The target is histidinol-phosphatase from Bacillota: MLVDGHMHLENGPLTKEYVMEFINEAYKQGFDRIQILDHTHRFKEFEVIYQDVKEASDQQREWLANKKMKFKDTLSSYVRLINEVKAEELPIEVLFGLEVCYVPEYKEEIRRILEPYQFDFLVGAIHSIDGLLYDMPWSKELLWEKYNVDDIYHRYYELIFDLVKSDLFTQLAHPDTIKMFGYYPTYDLKPTYHELAELLVEHHVKGECNTGCYYRYHHPDKGLSKELLDIFKEHHVDIITASDAHKPADVGTCIKDIYKLCQYD

The starting binder is a nanobody, numbered sequentially along its chain: QVQLVESGGGLVQAGGSLRLSCAASRSTYILIIMGWYRQAPGKQRELVADISFFGFTDYADSVKGRFTIARDNAKNTAYLQMNSLKPEDTAVYYCNAADSRNMTLLLWGQGTQVTVSS

The predicted pose of the binder on its target:
């Protein structure tokens, strides 16, 4: 079964026509299932969970103040889009969900906002370390070059464990994407990876093998590092392949190169 | 079985006002969205306004600043206040809702005629 478990509508409108571009591209490539989502920072309902991120730097405040991209749509408009698309006869299986920017301090607010909705899946992601984003152009100066890399990695995986234990999510986004800018800890990550794998199994959360670091950010790994992938397979983690596509042309990117490595015999 | 009961349509002169109401007859569920679509003769049905359970609203560009949507969650009722009405607002207005247990199934009211004379 060929799956792309993570792709974003972020760069286009919430319309059936734009969604069909993703679906048709996946069908053309021979995918059996795709999972369509967007960031919580697209939706007005979630603005409250970004308060710490807004306060952490002027760059982040300005990034989130761009109402042409941020907090511009409602979950209602997304639900209406889902209904329009699912009323069509679709050539492949299409699921709709969210990528939730998880912040432990806002866990109960996230739960309250999500409670009245029945999405097909929910992806939890750690994008910030105590309010500071790790994956933006300004992150090198404001986070990585300012703080100890070992401390950043310890905190990142504390947040990841909290996310998995929260039972809010069915899928963990790009678990080792903290590596994307090539900053690595001086300590051994194997014990951390074993604990992550155990938690994913215990809490029934899928782990992503996400190709986005490779083609979007030029990291040498095509997905999970070999070490993390091997540990996930040792523990029988439910692994889902994903492209992190942000436009229709990127659907499925590099998944065919790695999907067999993610299968169990 | 949830039914949507609509009221408040009618004939009004340009520049006038009308208030539409839509009540859910039975709901043991959260109606996560309530709102209105409209359809003029020979036109496709278009979203006019909606409101989430938490009070977040959407409006069509053609009605922004003139129409206001609100809801009373205790009564499972939504209201559309239509001010500064124009002849081009003439249409059948359909109440619409989605419940929390089946987001792929929209509920529709019977429709209410709104006619704006010049």
């Amino acid at each position: 079964m060929l799956v792309d478990g993570h792709m974003h509508l972020e760069n286009g409108p919430l319309t059936k026509e734009y969604v069909m571009e993703f679906i048709n591209e996946a069908y053309k490539q021979g995918f059996d299932r795709i999972q369509i989502l967007d960031h919580t920072h697209r939706f007005k309902e979630f603005e409250v969970i970004y308060q710490d991120v807004k306060e952490a730097s002027d760059q982040q405040r300005e990034w989130l103040a761009n109402k042409k991209m941020k907090f511009k749509d409602t979950l209602s408009s997304y639900v209406r889009l889902i209904n329009e698309v699912k009323a069509e006869e679709l050539p492949i299986e299409v699921l709709f969900g969210l990528e939730v920017c998880y912040v432990p301090e806002y866990k109960e607010e996230i739960r309250r906002i999500l409670e009245p909705y029945q999405f097909d899946f929910l992806v939890g992601a750690i994008h910030s370390i105590d309010g500071l984003l790790y994956d933006m152009p300004w992150s090198k100066e404001l986070l990585w070059e300012k703080y100890n890399v070992d401390d950043i990695y310890h905190r990142y995986y504390e947040l990841i464990f909290d996310l998995v234990k929260s039972d809010l999510f069915t899928q963990l986004a790009h678990p080792d994407t903290i590596k994307m800018f090539g900053y690595y800890p001086t300590y051994d990550l194997k014990p951390t990876y074993h604990e992550l794998a155990e938690l994913l199994v215990e809490h029934h959360v899928k782990g992503e093998c996400n190709t986005g670091c490779y083609y979007r950010y030029h990291h040498p790994d095509k997905g999970l590092s070999k070490e993390l992938l091997d540990i996930f397979k040792e523990h029988h983690v439910d692994i889902i392949t994903a492209s992190d596509a942000h436009k229709p042309a990127d659907v499925g990117t590099c998944i065919k190169d790695i999907y067999k490595l993610c299968q169990y015999d | 079985q949830v039914q949507l009961v609509e009221s408040g349509g009618g004939l009004v002169q340009a520049g006038g006002s009308l208030r539409l109401s839509c009540a859910a007859s039975r709901s043991t569920y959260i109606l996560i969205i309530m709102g209105w679509y409209r359809q003029a003769p020979g036109k496709q049905r278009e979203l006019v306004a909606d409101i989430s359970f938490f009070g977040f609203t959407d409006y069509a560009d053609s009605v922004k600043g003139r129409f206001t949507i609100a809801r009373d969650n205790a009564k499972n009722t939504a209201y559309l206040q239509m001010n500064s009405l124009k002849p081009e607002d003439t249409a059948v207005y359909y109440c619409n809702a989605a419940d929390s247990r089946n987001m792929t199934l929209l509920l529709w009211g019977q429709g209410t005629q709104v006619t704006v004379s010049s």

All structures and binding outcomes here are computed rather than measured.

What happens when the binder's Ile32 goes to Pro in CDR1 and Leu106 to Ile in CDR3? Computed binding falls sharply. Ile32 packs against the target's Val79, Pro116 and Tyr117, and Leu106 against its Asn83, but the variant cannot be placed reliably. Proline may distort the loop, though neither mutation is tested alone.

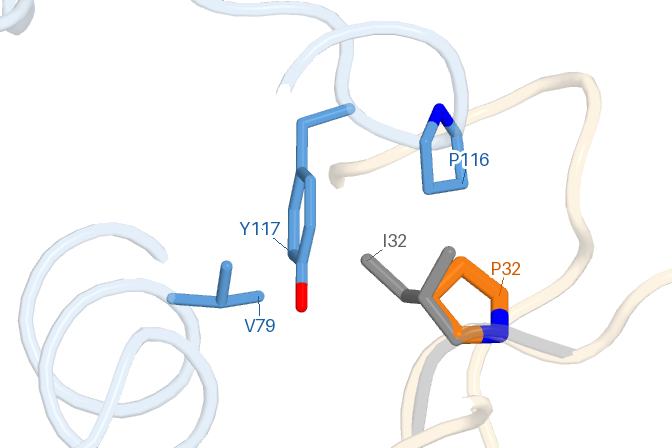
Ile32 to Pro, overlaid on the earlier pose near target Val79, Pro116 and Tyr117, with the old side chain gray, the new one orange and target residues blue. Each close-up shows one of several predicted models, with close polar atoms joined by dashes; some don't hold up in repeat predictions, and the text doesn't count them.

How does Met103 to Leu, in CDR3, fare? It is predicted to be damaging. Methionine lies against the target's Val79, Tyr117, Gln118 and Phe119, while its backbone hydrogen-bonds to Asn83. Leucine leaves the pose uncertain, perhaps because a shorter, branched side chain fits this patch less well.

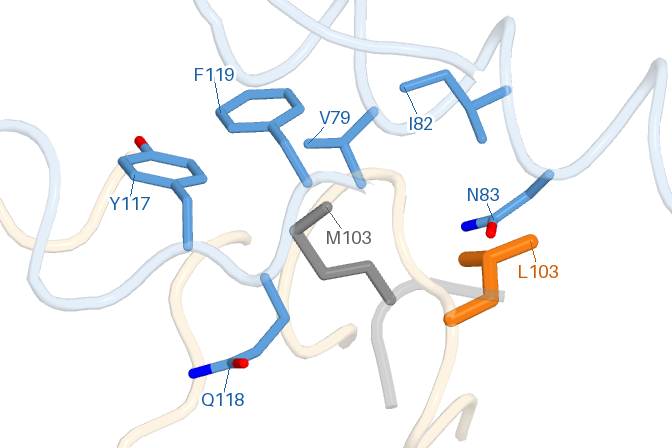
Met103 to Leu, overlaid on the earlier pose near target Val79, Asn83 and Tyr117 to Phe119.

What does Phe56 to Leu do in CDR2? The modelled interaction gets weaker. The ring rests on the target's Lys44 and Glu45, whose side chains offer carbon surface as well as charge. Leucine has no such flat face, which may be why no dependable pose emerges.

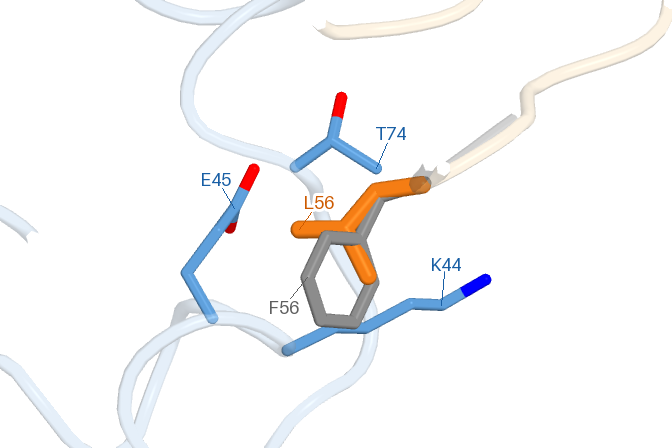
Phe56 to Leu, overlaid on the earlier pose near target Lys44 and Glu45.

What comes of Asp50 to Val with Thr57 to Asn, both in CDR2? The variant is a poorer predicted binder. Asp50 forms a salt bridge with the target's Arg80, whereas Thr57 only grazes its Lys44 and Thr74. Valine cannot supply that charge, a plausible cause, but the mutations come together and the new pose is unresolved.

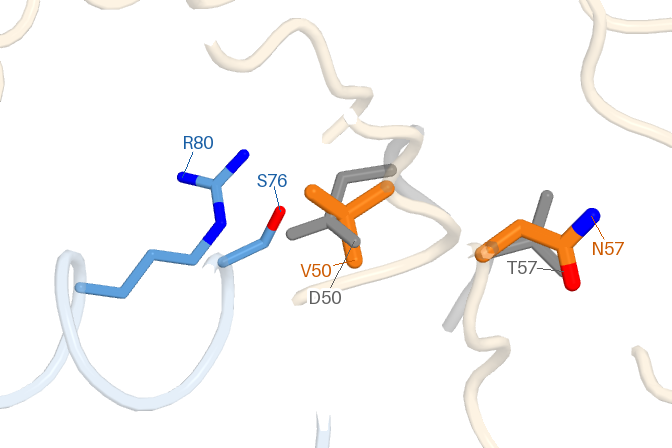
Asp50 to Val and Thr57 to Asn, overlaid on the earlier pose with target Ser76 and Arg80.

Where does Thr104 to Ala, in CDR3, lead? Computed binding goes down. Thr104 packs on the target's Lys86 and hydrogen-bonds through its backbone to Asn83. Alanine could in principle keep that bond, so the contacts do not readily explain why the variant lacks a reliable pose.

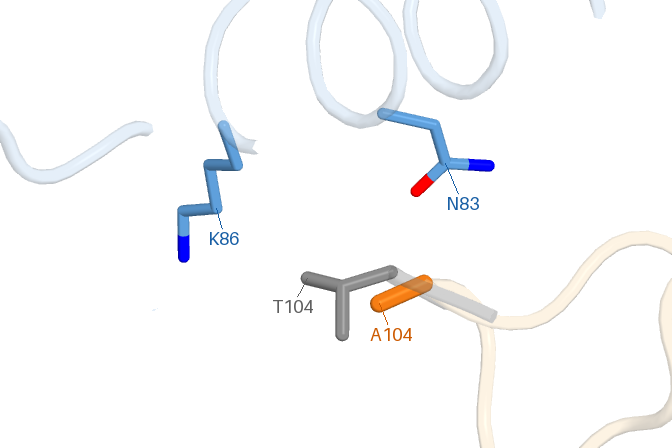
Thr104 to Ala beside target Asn83 and Lys86.

How about Ser52 to Tyr in CDR2? This is predicted to be very damaging. Serine just brushes the target's Glu45, Ser76 and Tyr117. With tyrosine there is no trustworthy pose, suggesting that the gap is too tight for a large ring.

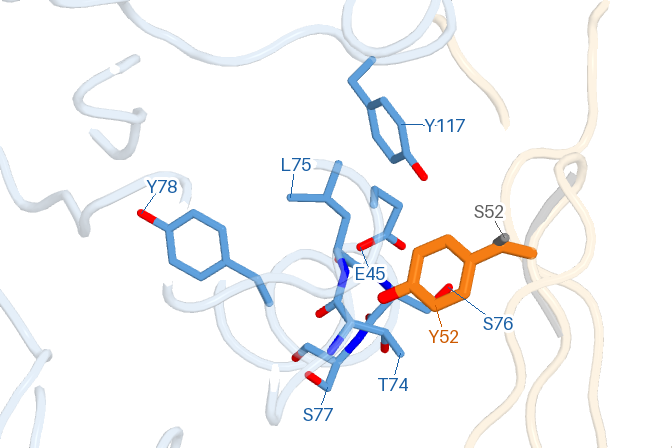
Ser52 to Tyr, overlaid on the earlier pose near target Glu45, Ser76 and Tyr117.

What is the effect of Phe54 to Arg in CDR2? Predicted binding weakens. Phenylalanine packs against the target's Arg112, Ile113 and Pro116, while the arginine variant has no settled placement. Trading a ring for a flexible, positive side chain beside the target's own arginine probably suits this spot poorly.

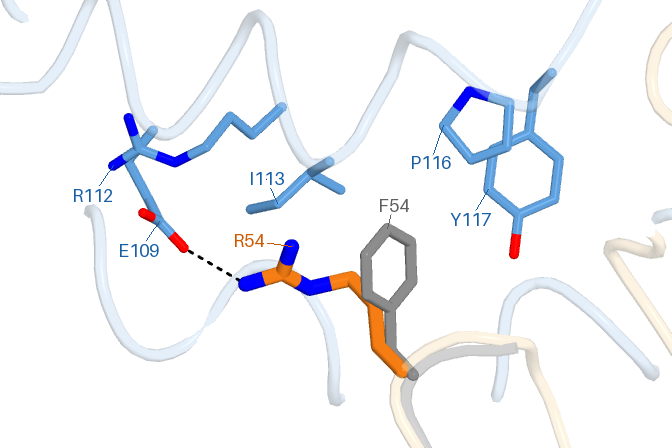
Phe54 to Arg beside target Arg112, Ile113 and Pro116.

What happens with Leu105 to Lys in CDR3? The variant is a better predicted binder and becomes the incumbent, the best design so far. Both side chains make only glancing contact with the target's Asn83. Lysine may suit a partly exposed position, but no new contact accounts for the gain.

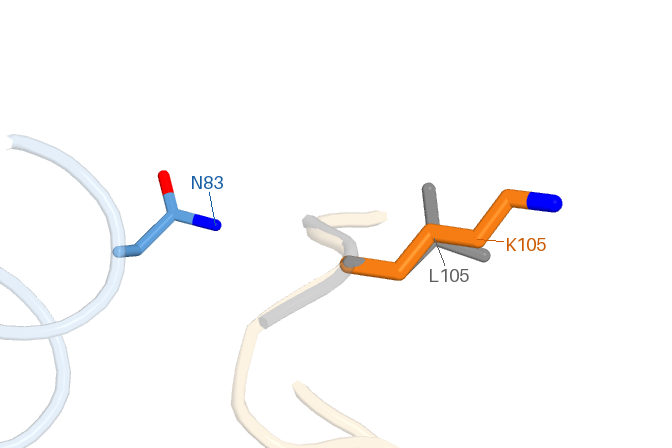
Leu105 to Lys beside target Asn83.

With Lys105 in place, how does Met103 to Leu fare? The modelled interaction gets much weaker. The incumbent's methionine still packs on the target's Val79 and Tyr117 to Phe119, and leucine again gives no reliable pose. Being hydrophobic appears insufficient here without the right shape.

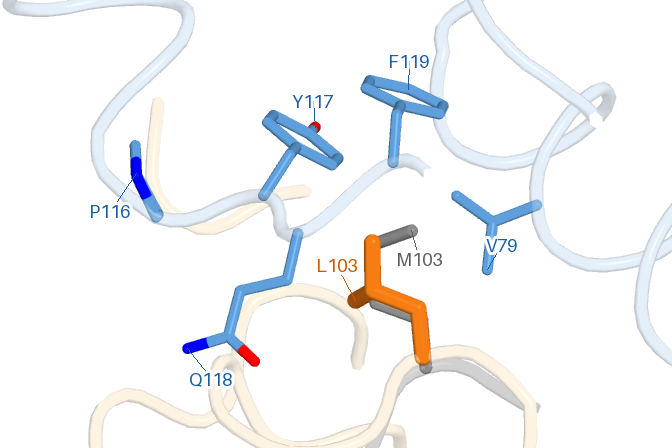
Met103 to Leu beside target Val79 and Pro116 to Phe119.

What does Phe56 to Asn do in CDR2? Computed binding drops steeply. The ring that covers the target's Lys44 and Glu45 is gone, and the pose becomes uncertain. Together with the leucine result, this suggests that these charged neighbours are better served by a broad aromatic surface than by a smaller side chain, polar or not.

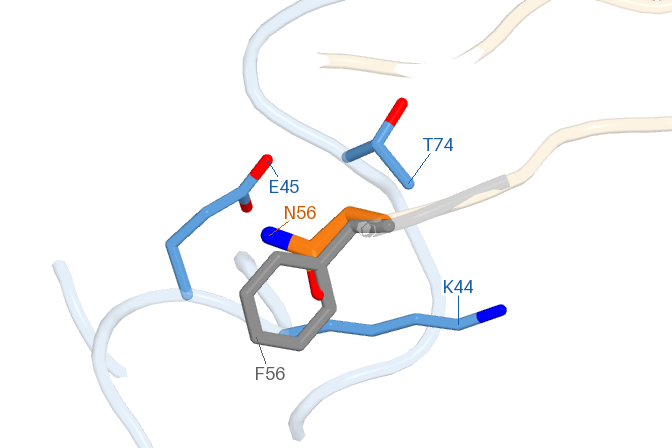
Phe56 to Asn, overlaid on the earlier pose near target Lys44 and Glu45.

What comes of pairing Phe54 to His in CDR2 with Thr104 to Ala in CDR3? The pair is predicted to be advantageous, and both mutations join the incumbent. Histidine keeps the packing on the target's Arg112, Ile113 and Pro116, and adds hydrogen bonds to Arg112 and to the backbone of both Arg112 and Ile113. Ala104 retains threonine's contacts with target Asn83 and Lys86. Meanwhile, the binder's Phe53 gains contact with target Pro116 as the binder's Ser100 loses it.

A ring that can also hydrogen-bond is an appealing explanation, especially as Thr104 to Ala alone lowered computed binding earlier. That step lacked Lys105, however, and His54 is never tested alone, so the credit stays with the pair.

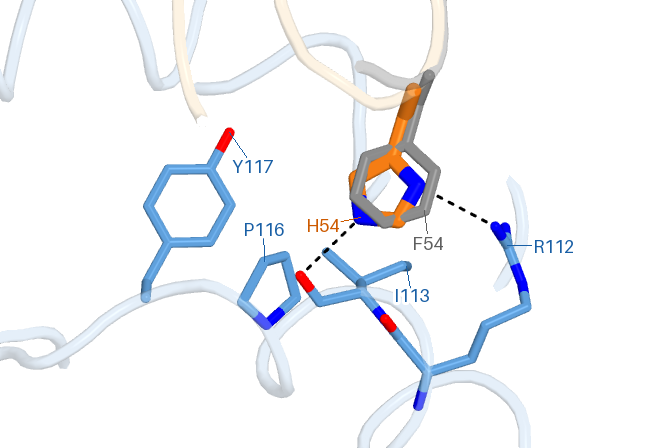
Phe54 to His beside target Arg112, Ile113 and Pro116.

How do Ile33 to Lys in CDR1 and Leu106 to Ser in CDR3 fare together? The result is a far poorer predicted binder. Ile33 packs on the target's Ser76, Val79 and Arg80, and Leu106 on its Asn83; the variant cannot be positioned with confidence. A positive charge beside Arg80 and the loss of leucine's bulk could each contribute.

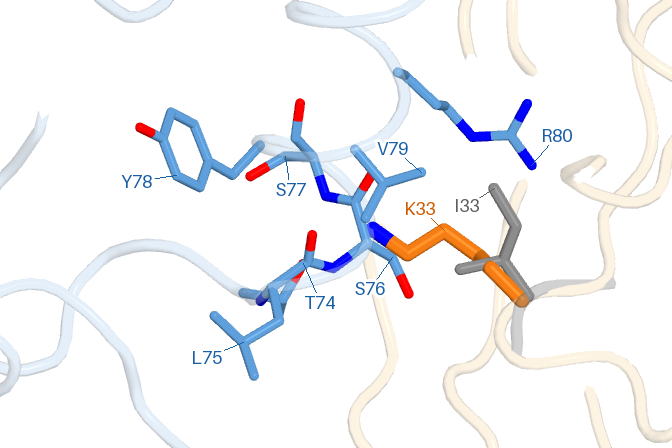
Ile33 to Lys, overlaid on the earlier pose near target Ser76, Val79 and Arg80.

What does Met103 to Leu do in this incumbent? Computed binding goes down. Leucine keeps the packing on target Val79 and makes a backbone hydrogen bond to Asn83, but loses Tyr117, Gln118 and Phe119. The binder's Asp58 also loses its hydrogen bond and packing with target Thr74. This supports the inference that methionine's reach lets it span the patch.

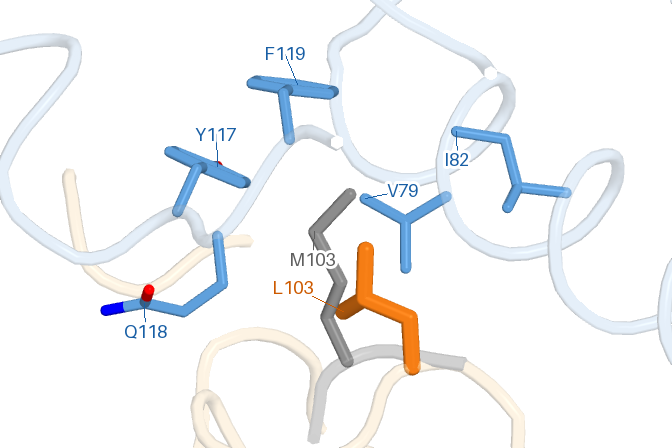
Met103 to Leu beside target Val79 and Tyr117 to Phe119.

Where does Ala98 to Val, in CDR3, lead? The modelled interaction gets much stronger, and Val98 is carried forward. Like alanine, valine only skims the target's Val79, so the contacts leave this large gain unexplained. Its extra bulk might fill a small gap or steady the loop.

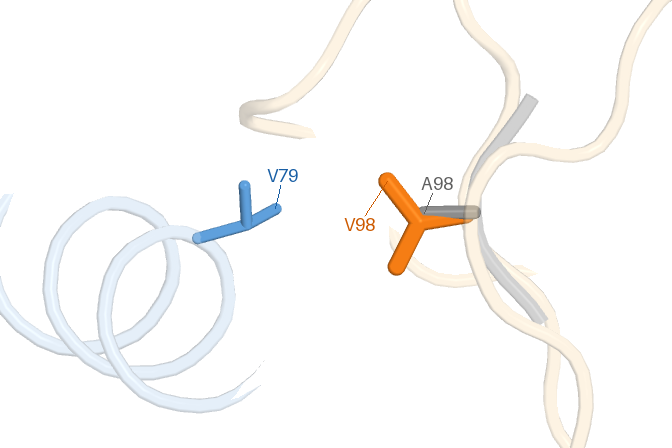
Ala98 to Val beside target Val79.

What happens with Thr28 to Lys in CDR1 and Ser52 to Asp in CDR2? The combination is predicted to be highly damaging. Binder position 28 makes no lasting target contact with either side chain. Ser52 lightly touches the target's Ser76 and Tyr117, whereas Asp52 brings a negative charge close to its Glu45, where repulsion is likely. The binder's His54 also loses its hydrogen bond to the backbone of target Arg112.

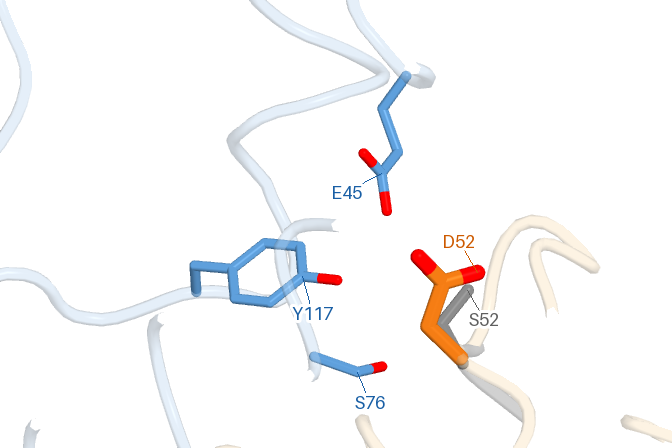
Ser52 to Asp beside target Glu45, Ser76 and Tyr117.

How does Ser52 to Asp fare alone? Predicted binding declines, though less than with the pair. Aspartate gains a hydrogen bond to the target's Tyr117 but still sits near its Glu45, and repulsion seems to outweigh the new bond. The comparison suggests that Lys28 adds to the pair's loss despite having no steady target contact.

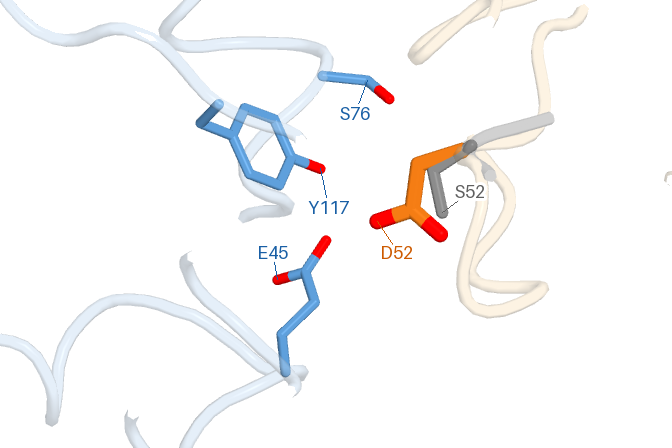
Ser52 to Asp on its own, beside target Glu45, Ser76 and Tyr117.

The best design carries Phe54 to His, Ala98 to Val, Thr104 to Ala and Leu105 to Lys. It is a far better predicted binder than the start, with a confidently modelled interface.

Its sequence is: QVQLVESGGGLVQAGGSLRLSCAASRSTYILIIMGWYRQAPGKQRELVADISFHGFTDYADSVKGRFTIARDNAKNTAYLQMNSLKPEDTAVYYCNAVDSRNMAKLLWGQGTQVTVSS

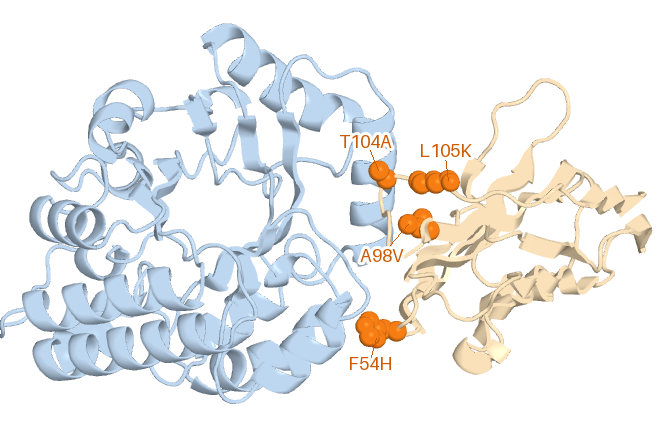
The final complex, with the target pale blue, the binder pale orange and side chains that differ from the start as orange spheres.

What, then, does this target want from a binder? The predictions favor hydrophobic cover for its Val79, Pro116 and Tyr117, shared among binder Ile30, Ile32, Ile33, Phe53 and a long, flexible Met103 that also reaches target Gln118 and Phe119. Target Arg80 is held by a salt bridge from binder Asp50, hydrogen bonds from Tyr37 and Asn96, and packing from Leu47, though none of these is tested alone. Binder Asp58 hydrogen-bonds to target Thr74, and binder Ala104 and Leu106 meet the target helix bearing Asn83 and Lys86.

The predictions also favor two rings in CDR2: Phe56 against target Lys44 and Glu45, and His54, accepted alongside Ala104, against target Arg112 and Ile113. Among lightly touching binder positions, they prefer valine at 98, lysine at 105 and a small, neutral serine at 52. They argue against leucine at 103, smaller non-aromatic residues at 56, arginine at 54, and either bulk or negative charge at 52.